Our target is a WGR domain-containing protein from Enterobacterales, possibly just one domain of it.

Target sequence: MPRFEKGTRFYTLTLEQDLLGDWVVVTVYGRTGSSLGQVRIHAFPDKGEAQRYFDAECVRRLKRGYLSASS

Starting antibody Fv, numbered sequentially along each chain: VH: DVKLVESGGGLVKPGGSLKLSCAASGFKGSGPLSSWVRQTPEKRLEWVAIILGRLGLTYYSDSVKGRFTISRDNAKNTLYLQMSSLKSEDTAMYYCTRTRYRRGGTFGFDYWGQGTSVTVSS VL: DIQMTQSPASLSASVGETVTITCRASGNIGNYLAWYQQKQGKSPQLLVYNANNLADGVPSRFSGSGSGTQYSLKINSLQPEDFGSYYCQHYYQFPYTFGGGTKLEIK

Co-folded model of the target and the binder:
């Protein structure tokens, strides 16, 4: 469950199944020290496409200057 | 068929506590997002709390933060709301909700239980 | 916090008419908006997600539209089963908030 941080901003995401077994990527974006944030849930036809989206989002965070803060 | 059933509501005095439960059946798992939403006697809908699936993150409305705790038991497919320091303003029908996604995604509260009534009165 | 202002609060209309319910957000919500229908004595049900997508099983006489801060739910050719209350809700960011509701009465 990777976490990425840049200054006060954080971005974390997970690959999981929804209520009926469909594959989704859940992303959470917010600011450290805030109790509020944004949640996005991206649905995919299969795990392979979900994994590709997940991996691409991790790469994009690093390219945008986020640092991995794995926990 | 999928089903959500709330329980644990009742009459309680101000300052009291209740623990609400939401049993789920027919789902393949707990899903990425579960929530409590309440409806006041004036019929206003208010979001209360949310818990994210594998991330386990929790968020609360300001009106309940510090007094309510959302949690889940994945083995029992059950969502909970521990309520403490209850106020008259907490009087409402409490619904549990879950999200579902199809191709192209759906966000919002897809599934709602029947509700459990909480009355906070002196 | 983003507040949702829903209008009208109540609406009376005849079967066969077209009605429109509106929601205004106090800030841009990027089409992260849902509409719910609540029939008397029942739980809310999702009608529309992402501003303009119908949930499964919702009749095509319902449509959602809008962008930015202004959103609408339109019901064409109103049917007897459409009476009840309607709520908009944003999920752009926490906290999620609902409009005050619109009670749709037939007649």
């Amino acid at each position: 469950m990777p976490r990425f941080e840049k200054g006060t901003r954080f971005y974390t995401l997970t690959l999981e199944q929804d209520l009926l077994g469909d594959w989704v990527v859940v992303t959470v974006y917010g600011r450290t020290g805030s109790s509020l944030g944004q949640v996005r849930i991206h649905a995919f036809p299969d795990k392979g496409e979900a994994q590709r989206y997940f991996d691409a989002e991790c790469v994009r965070r690093l390219k945008r200057g986020y640092l991995s803060a794995s926990s | 068929d999928v089903k959500l059933v709330e329980s644990g509501g009742g009459l309680v005095k101000p300052g009291g506590s209740l623990k609400l439960s939401c049993a789920a059946s027919g789902f393949k798992g707990s899903g990425p997002l579960s929530s409590w939403v309440r409806q006041t006697p004036e019929k206003r809908l208010e979001w209360v709390a949310i818990i994210l699936g594998r991330l386990g993150l929790t968020y609360y409305s300001d009106s309940v933060k510090g007094r309510f705790t959302i949690s889940r038991d994945n083995a029992k497919n059950t969502l909970y709301l521990q309520m403490s320091s209850l106020k008259s303003e907490d009087t409402a029908m409490y619904y549990c909700t879950r999200t579902r996604y199809r191709r192209g995604g759906t966000f919002g509260f897809d599934y709602w239980g029947q509700g459990t009534s909480v009355t906070v009165s002196s | 916090d983003i507040q949702m202002t829903q209008s009208p609060a109540s609406l009376s209309a005849s079967v066969g008419e077209t009605v429109t319910i509106t929601c205004r957000a106090s800030g841009n919500i990027g089409n992260y908006l849902a509409w719910y229908q609540q029939k008397q004595g029942k739980s809310p049900q999702l009608l529309v997600y992402n501003a303009n997508n119908l949930a499964d099983g919702v009749p095509s006489r319902f449509s959602g539209s809008g962008s930015g801060t202004q959103y609408s739910l339109k019901i064409n050719s109103l049917q007897p089963e459409d009476f009840g209350s309607y709520y908009c809700q944003h999920y752009y960011q926490f906290p999620y908030t609902f409009g005050g509701g619109t009670k749709l009465e037939i007649k």

All the structures and binding effects we will look at are predicted by computation, and none has been measured.

## Mutant 1: light Y32T

With light Y32T, predicted engagement with the target holds steady. The tyrosine hydrogen-bonds to the target's R40 and packs against it, while the shorter threonine only grazes it. That tyrosine contact seems dispensable, and the starting sequence remains our working design.

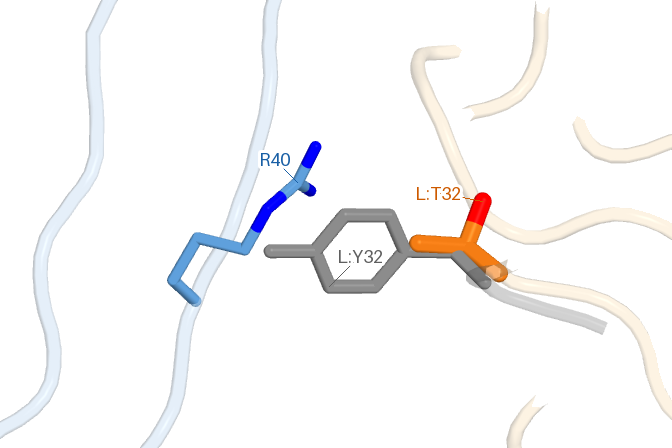
Light Y32T beside target R40, with the old side chain gray, the new one orange and target residues blue, as in all the close-ups. Dashes in these pictures mark polar contacts in a single prediction; a bond that most other predictions lack is treated as absent in the text.

## Mutant 2: heavy F27T/K28A/G31N

Carrying heavy F27T/K28A/G31N, the binder is expected to bind about as well as the working design. Heavy A28 gives up the lysine's packing on target L20 and its backbone hydrogen bond with L19, and heavy Y111 also leaves L19. In exchange, heavy T27 bonds to the L19 backbone, heavy N31 packs on L19, and heavy S30 bonds to target E16 and Q17. Gains and losses may simply cancel, and we keep none of these mutations.

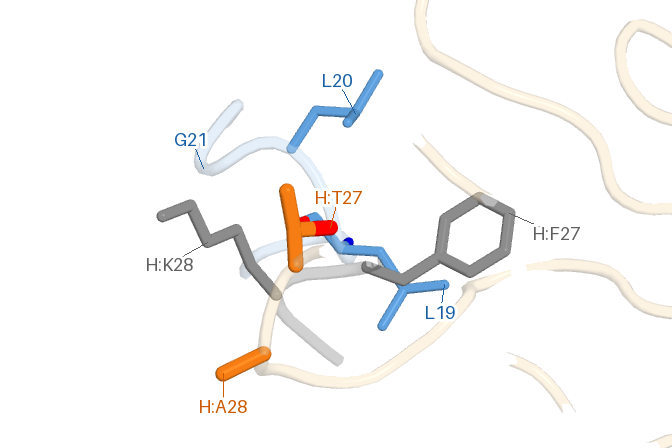
Heavy K28A and F27T near target L19, L20 and G21.

## Mutant 3: heavy F27V/L52D

Computed for heavy F27V/L52D: far weaker binding. The mutant has no reliable pose, so we can only reason from the old contacts, heavy F27 on target L19 and heavy L52 on target V39. Burying an aspartate's charge against valine should be costly, though the smaller residue at heavy 27 may contribute too. The working design stands.

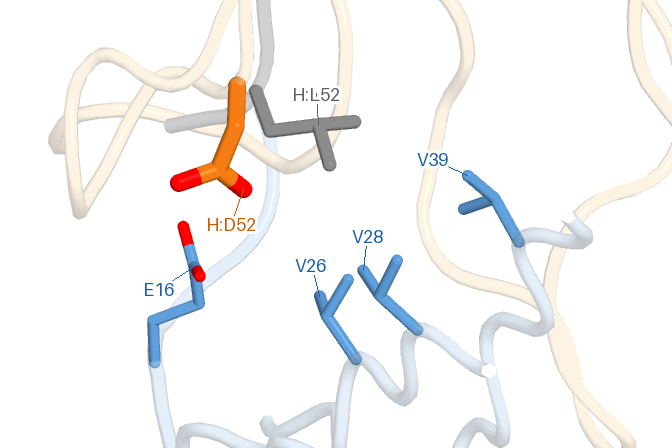
Heavy L52D, laid onto the earlier design's pose, with target E16, V26, V28 and V39.

## Mutant 4: heavy Y101L/Y111H and light Q93R

With heavy Y101L/Y111H and light Q93R, predicted engagement fades sharply. In the working design, heavy Y101 lies on target V24, I41 and A43, heavy Y111 lies on L19, and light Q93 skims G37 and Q38. Losing the broad ring at heavy 101 could matter, but the mutant cannot be placed with confidence and we cannot separate the three mutations. We drop them.

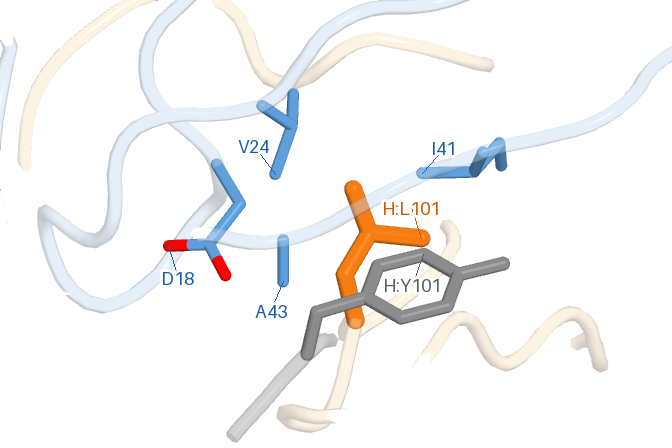
Heavy Y101L with target D18, V24, I41 and A43.

## Mutant 5: heavy R54K

Carrying heavy R54K, the binder improves in predicted binding. The arginine packs on target M1 and E16. Lysine keeps both, adds packing on T14 and a hydrogen bond to the L15 backbone, and its own backbone bonds to E16. The charge is unchanged, so the slimmer side chain probably fits this strand better. This becomes the working design.

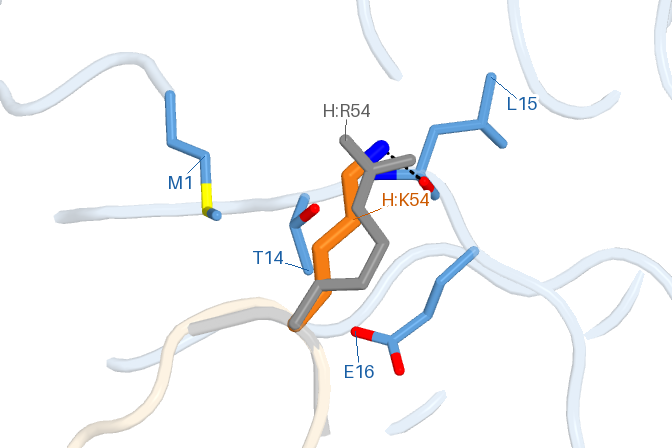
Heavy R54K with target M1, T14, L15 and E16.

## Mutant 6: heavy L55A

Computed for heavy L55A: weaker binding. The leucine covers target M1, T12, L13 and T14, whereas alanine only brushes M1, T14 and E16. With a single mutation the inference is fairly direct: this patch seems to need a nonpolar side chain long enough to reach it. The leucine stays.

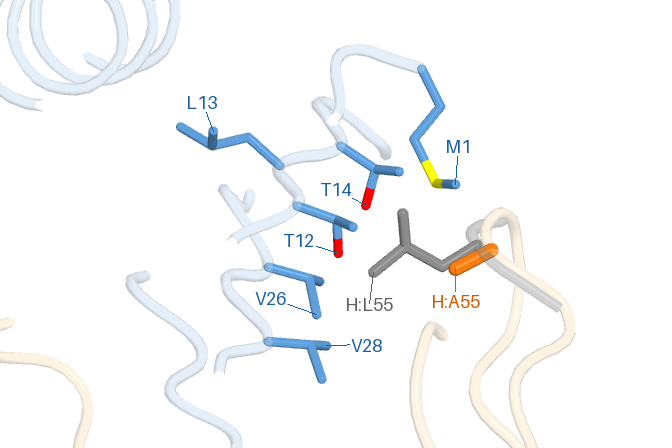
Heavy L55A with target M1, T12, L13, T14, V26 and V28.

## Mutant 7: heavy K54N/L57T

With heavy K54N/L57T, engagement is predicted to fall steeply. Heavy N54 holds on to target E16 but loses M1, T14 and the bond to L15, along with the positive charge. Heavy T57 no longer reaches target V28, where the leucine packs. Both side chains are shorter and either loss could be responsible, so we keep the lysine and the leucine.

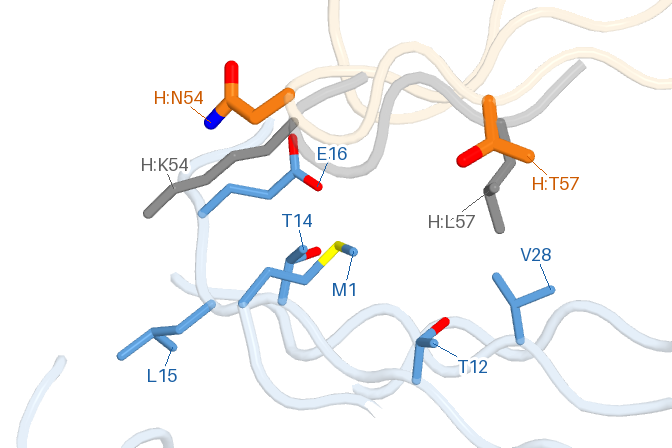
Heavy K54N and L57T with target M1, T12, T14, L15, E16 and V28.

## Mutant 8: heavy G31K/Y101I/F107W

Carrying heavy G31K/Y101I/F107W, the binder is badly impaired in predicted binding, and no dependable pose emerges. In the working design, heavy G31 skims the target from E16 to L19, heavy Y101 packs on I41, H42 and A43, and heavy F107 on V39 and I41. Lysine and tryptophan may crowd their sites. This is also another large setback involving the ring at heavy 101, though again not in isolation. Nothing carries forward.

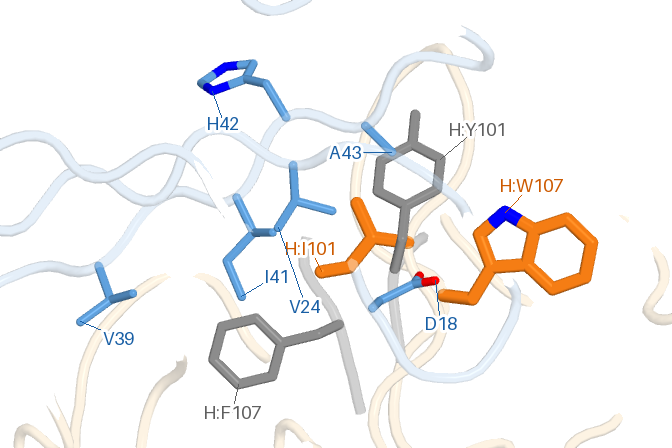
Heavy Y101I and F107W with target D18, V24, V39, I41, H42 and A43.

## Mutant 9: heavy G29K/D110S

Computed for heavy G29K/D110S: tighter binding. The glycine hardly meets target L19, but lysine packs on Q17 and L19 and makes a backbone-to-backbone hydrogen bond with L19. Heavy 110 has no stable target contact as either residue. The visible gain is at heavy 29, yet removing the aspartate could help indirectly, so the pair shares the credit. Both enter the working design.

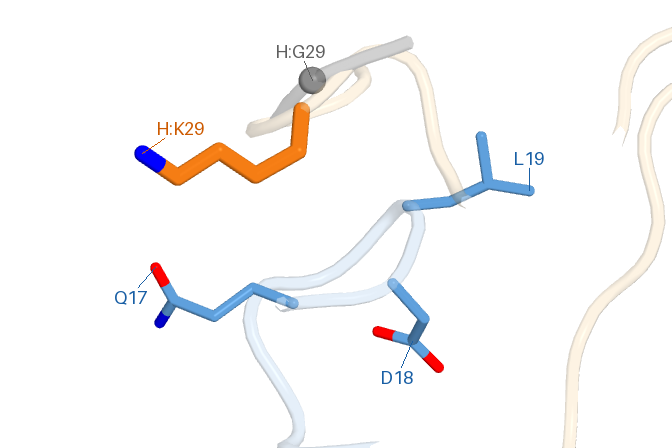
Heavy G29K with target Q17, D18 and L19.

## Mutant 10: heavy L57R/Y111A

With heavy L57R/Y111A, predicted engagement drops a long way. Heavy R57 trades packing on target V28 for a hydrogen bond to T12, and heavy A111 loses L19. Notice that the changes spread: heavy K28 and K29 both lose their backbone bonds with L19, and K29 leaves Q17. Heavy Y101 gains contacts with target D18, V24 and A43, apparently too little to compensate. We discard the pair.

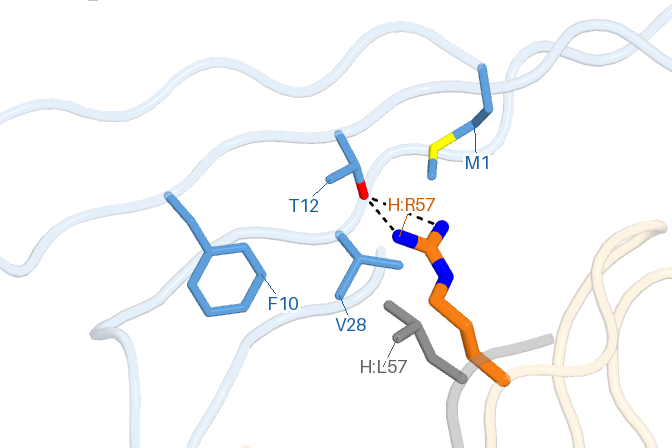
Heavy L57R with target M1, F10, T12 and V28.

## Mutant 11: heavy R102K

Carrying heavy R102K, the binder is essentially unchanged in predicted binding. Arginine and lysine alike only graze target A43. This is the same swap we saw at heavy 54, but here there is probably too little contact for shape to matter. The arginine stays.

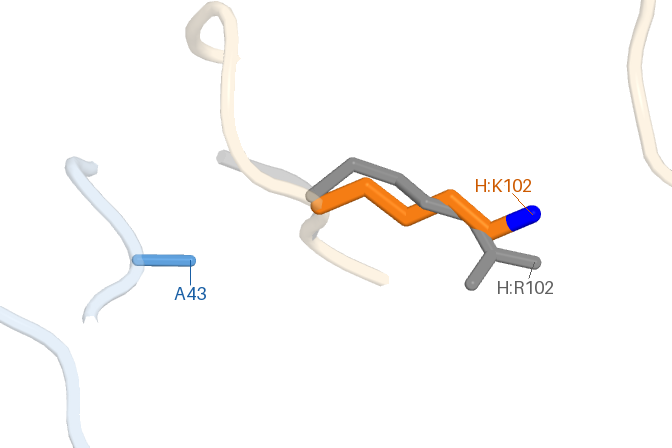
Heavy R102K beside target A43.

## Mutant 12: heavy L33W and light F94Y

Computed for heavy L33W with light F94Y: much weaker binding. Heavy W33 packs on target I41, as the leucine does. Light Y94 keeps the backbone bond with target G37 but loses the phenylalanine's packing on G37 and V39. The added hydroxyl may suit that nonpolar spot poorly, or the tryptophan may be too bulky. We cannot tell which, and we take neither.

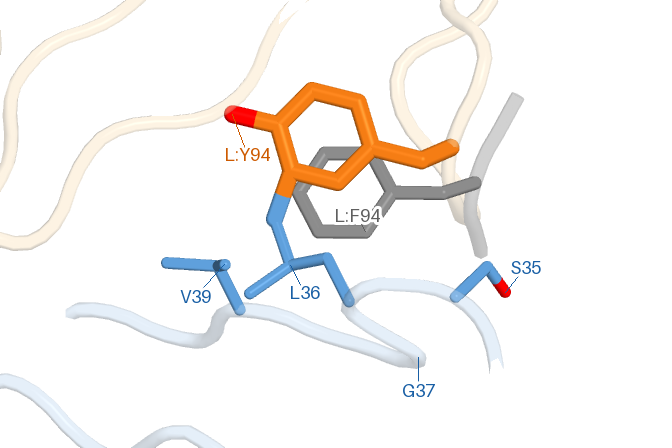
Light F94Y with target S35, L36, G37 and V39.

## Mutant 13: heavy G105S

With heavy G105S, engagement likely stays about the same. Glycine brushes target I41 and H42, serine brushes only I41, and heavy P32 loses its packing on target V26. This peripheral position seems to tolerate a small side chain without profiting from it, so the working design keeps glycine.

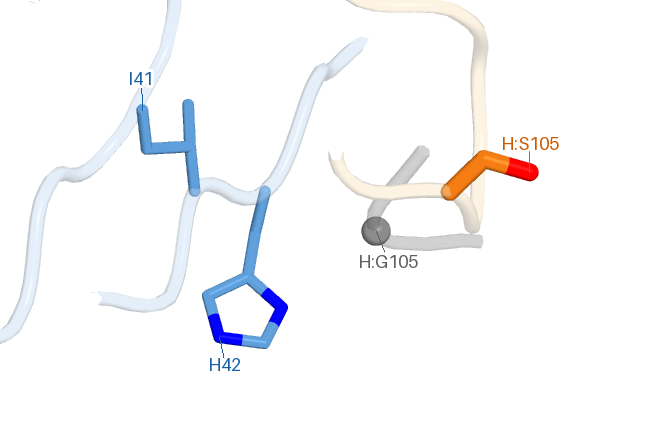
Heavy G105S with target I41 and H42.

## Mutant 14: heavy S30P/L52I/Y101F

Carrying heavy S30P/L52I/Y101F, the binder is expected to bind better than the working design. Heavy I52 keeps target V39 and adds V28, while heavy L55 also gains V28 and heavy Y59 gains S35. Heavy F101 stays on target I41, so the tyrosine's hydroxyl looks unnecessary. Heavy P30, like the serine, scarcely contacts target L19, though it might stiffen its loop. Fuller packing around V28 is a plausible explanation, but no mutation is isolated. All three carry forward.

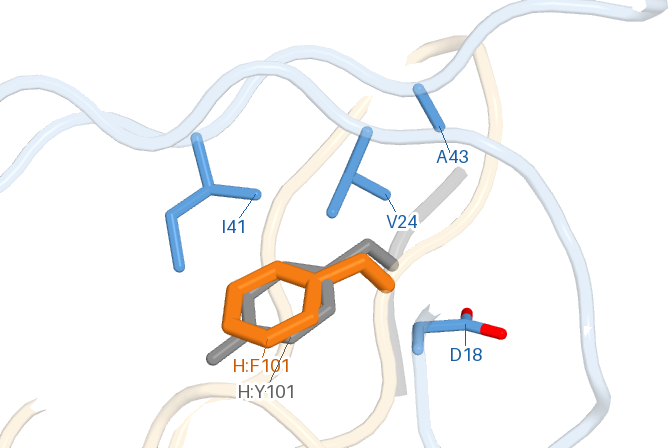
Heavy Y101F with target D18, V24, I41 and A43.

## Mutant 15: heavy R100A/Y111F

Computed for heavy R100A/Y111F: essentially unaltered binding. Alanine still packs on target L20, phenylalanine still packs on L19, and the backbone of heavy F101 gains a hydrogen bond to target D18. These leucines appear to need nonpolar contact more than an arginine's charge or a tyrosine's hydroxyl. The working design stays as it is.

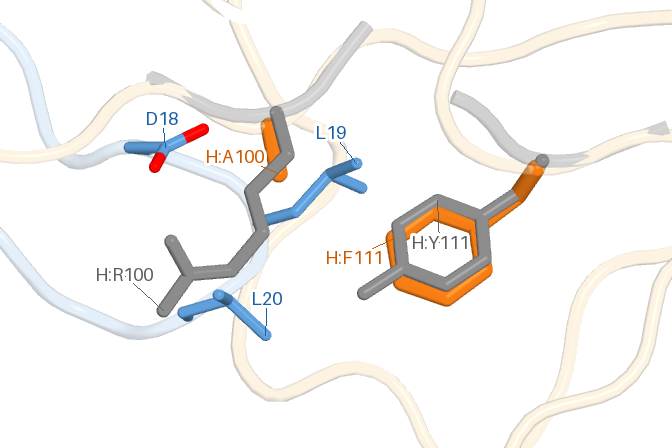
Heavy R100A and Y111F with target D18, L19 and L20.

## Mutant 16: heavy P32R

With heavy P32R, predicted engagement weakens greatly. Proline nestles against target E16, D18, V26 and I41. Arginine forms a salt bridge with E16 and bonds to the Q17 backbone, but abandons the other three. Heavy K29 gains packing on target D18 and L19, while heavy L55 loses V28. The new polar bonds apparently cannot replace the proline's compact fit, or perhaps its hold on the loop's shape. We keep proline.

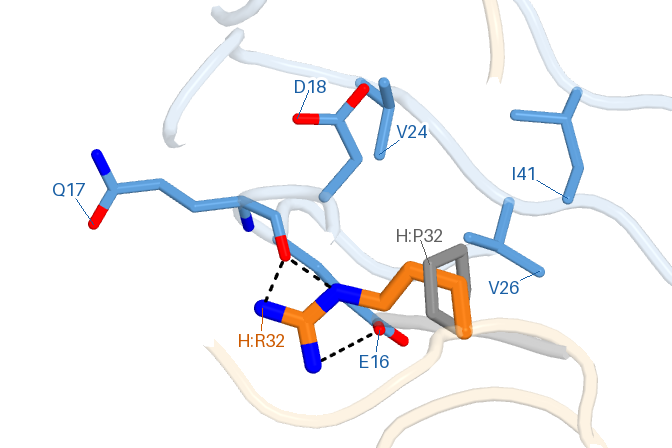
Heavy P32R with target E16, Q17, D18, V24, V26 and I41.

## What this target wants

Our best design is mutant 14, which carries heavy G29K/S30P/L52I/R54K/Y101F/D110S and the original light chain. It is predicted to bind far better than the start, with a confidently modelled interface.

Final sequence: VH: DVKLVESGGGLVKPGGSLKLSCAASGFKKPGPLSSWVRQTPEKRLEWVAIIIGKLGLTYYSDSVKGRFTISRDNAKNTLYLQMSSLKSEDTAMYYCTRTRFRRGGTFGFSYWGQGTSVTVSS VL: DIQMTQSPASLSASVGETVTITCRASGNIGNYLAWYQQKQGKSPQLLVYNANNLADGVPSRFSGSGSGTQYSLKINSLQPEDFGSYYCQHYYQFPYTFGGGTKLEIK

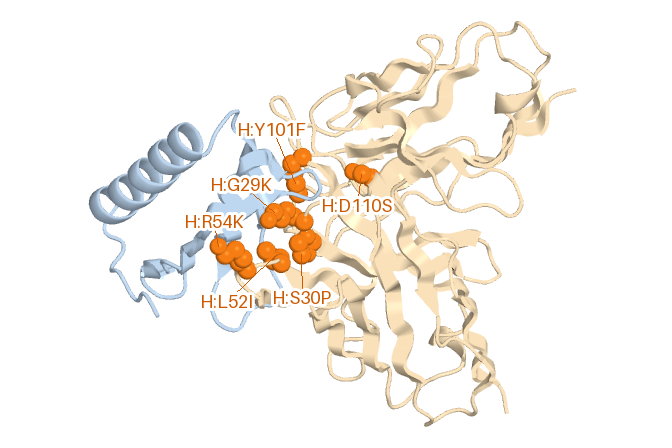
The whole final complex, with the target pale blue, the binder pale orange and side chains that differ from the start as orange spheres.

So what do the predictions favor? Above all, they favor nonpolar cover for the target's strands. The clearest cases are leucine at heavy 55, over target M1 and T12 to T14, and proline at heavy 32, reaching target V26 and I41. Combined mutations also point to isoleucine at heavy 52 and leucine at heavy 57 around target V28 and V39, an aromatic ring at heavy 101 on target I41, and phenylalanine at light 94 on target G37 and V39.

Beside target E16, they favor lysine over arginine at heavy 54, although the final model retains only its E16 contacts. The target's L19 and L20 loop is held by backbone bonds from heavy K28 and K29 and by nonpolar packing, including a ring at heavy 111. Light 32 and heavy 100, 102 and 105 tolerate the substitutions tried.

The predictions argue against shortening heavy 55 or putting arginine at heavy 32. Less directly, they warn against charged or polar residues at heavy 52 and 57, and against extra bulk at heavy 33 and 107. On this surface, a new hydrogen bond or salt bridge is unlikely to pay for lost packing on the strands.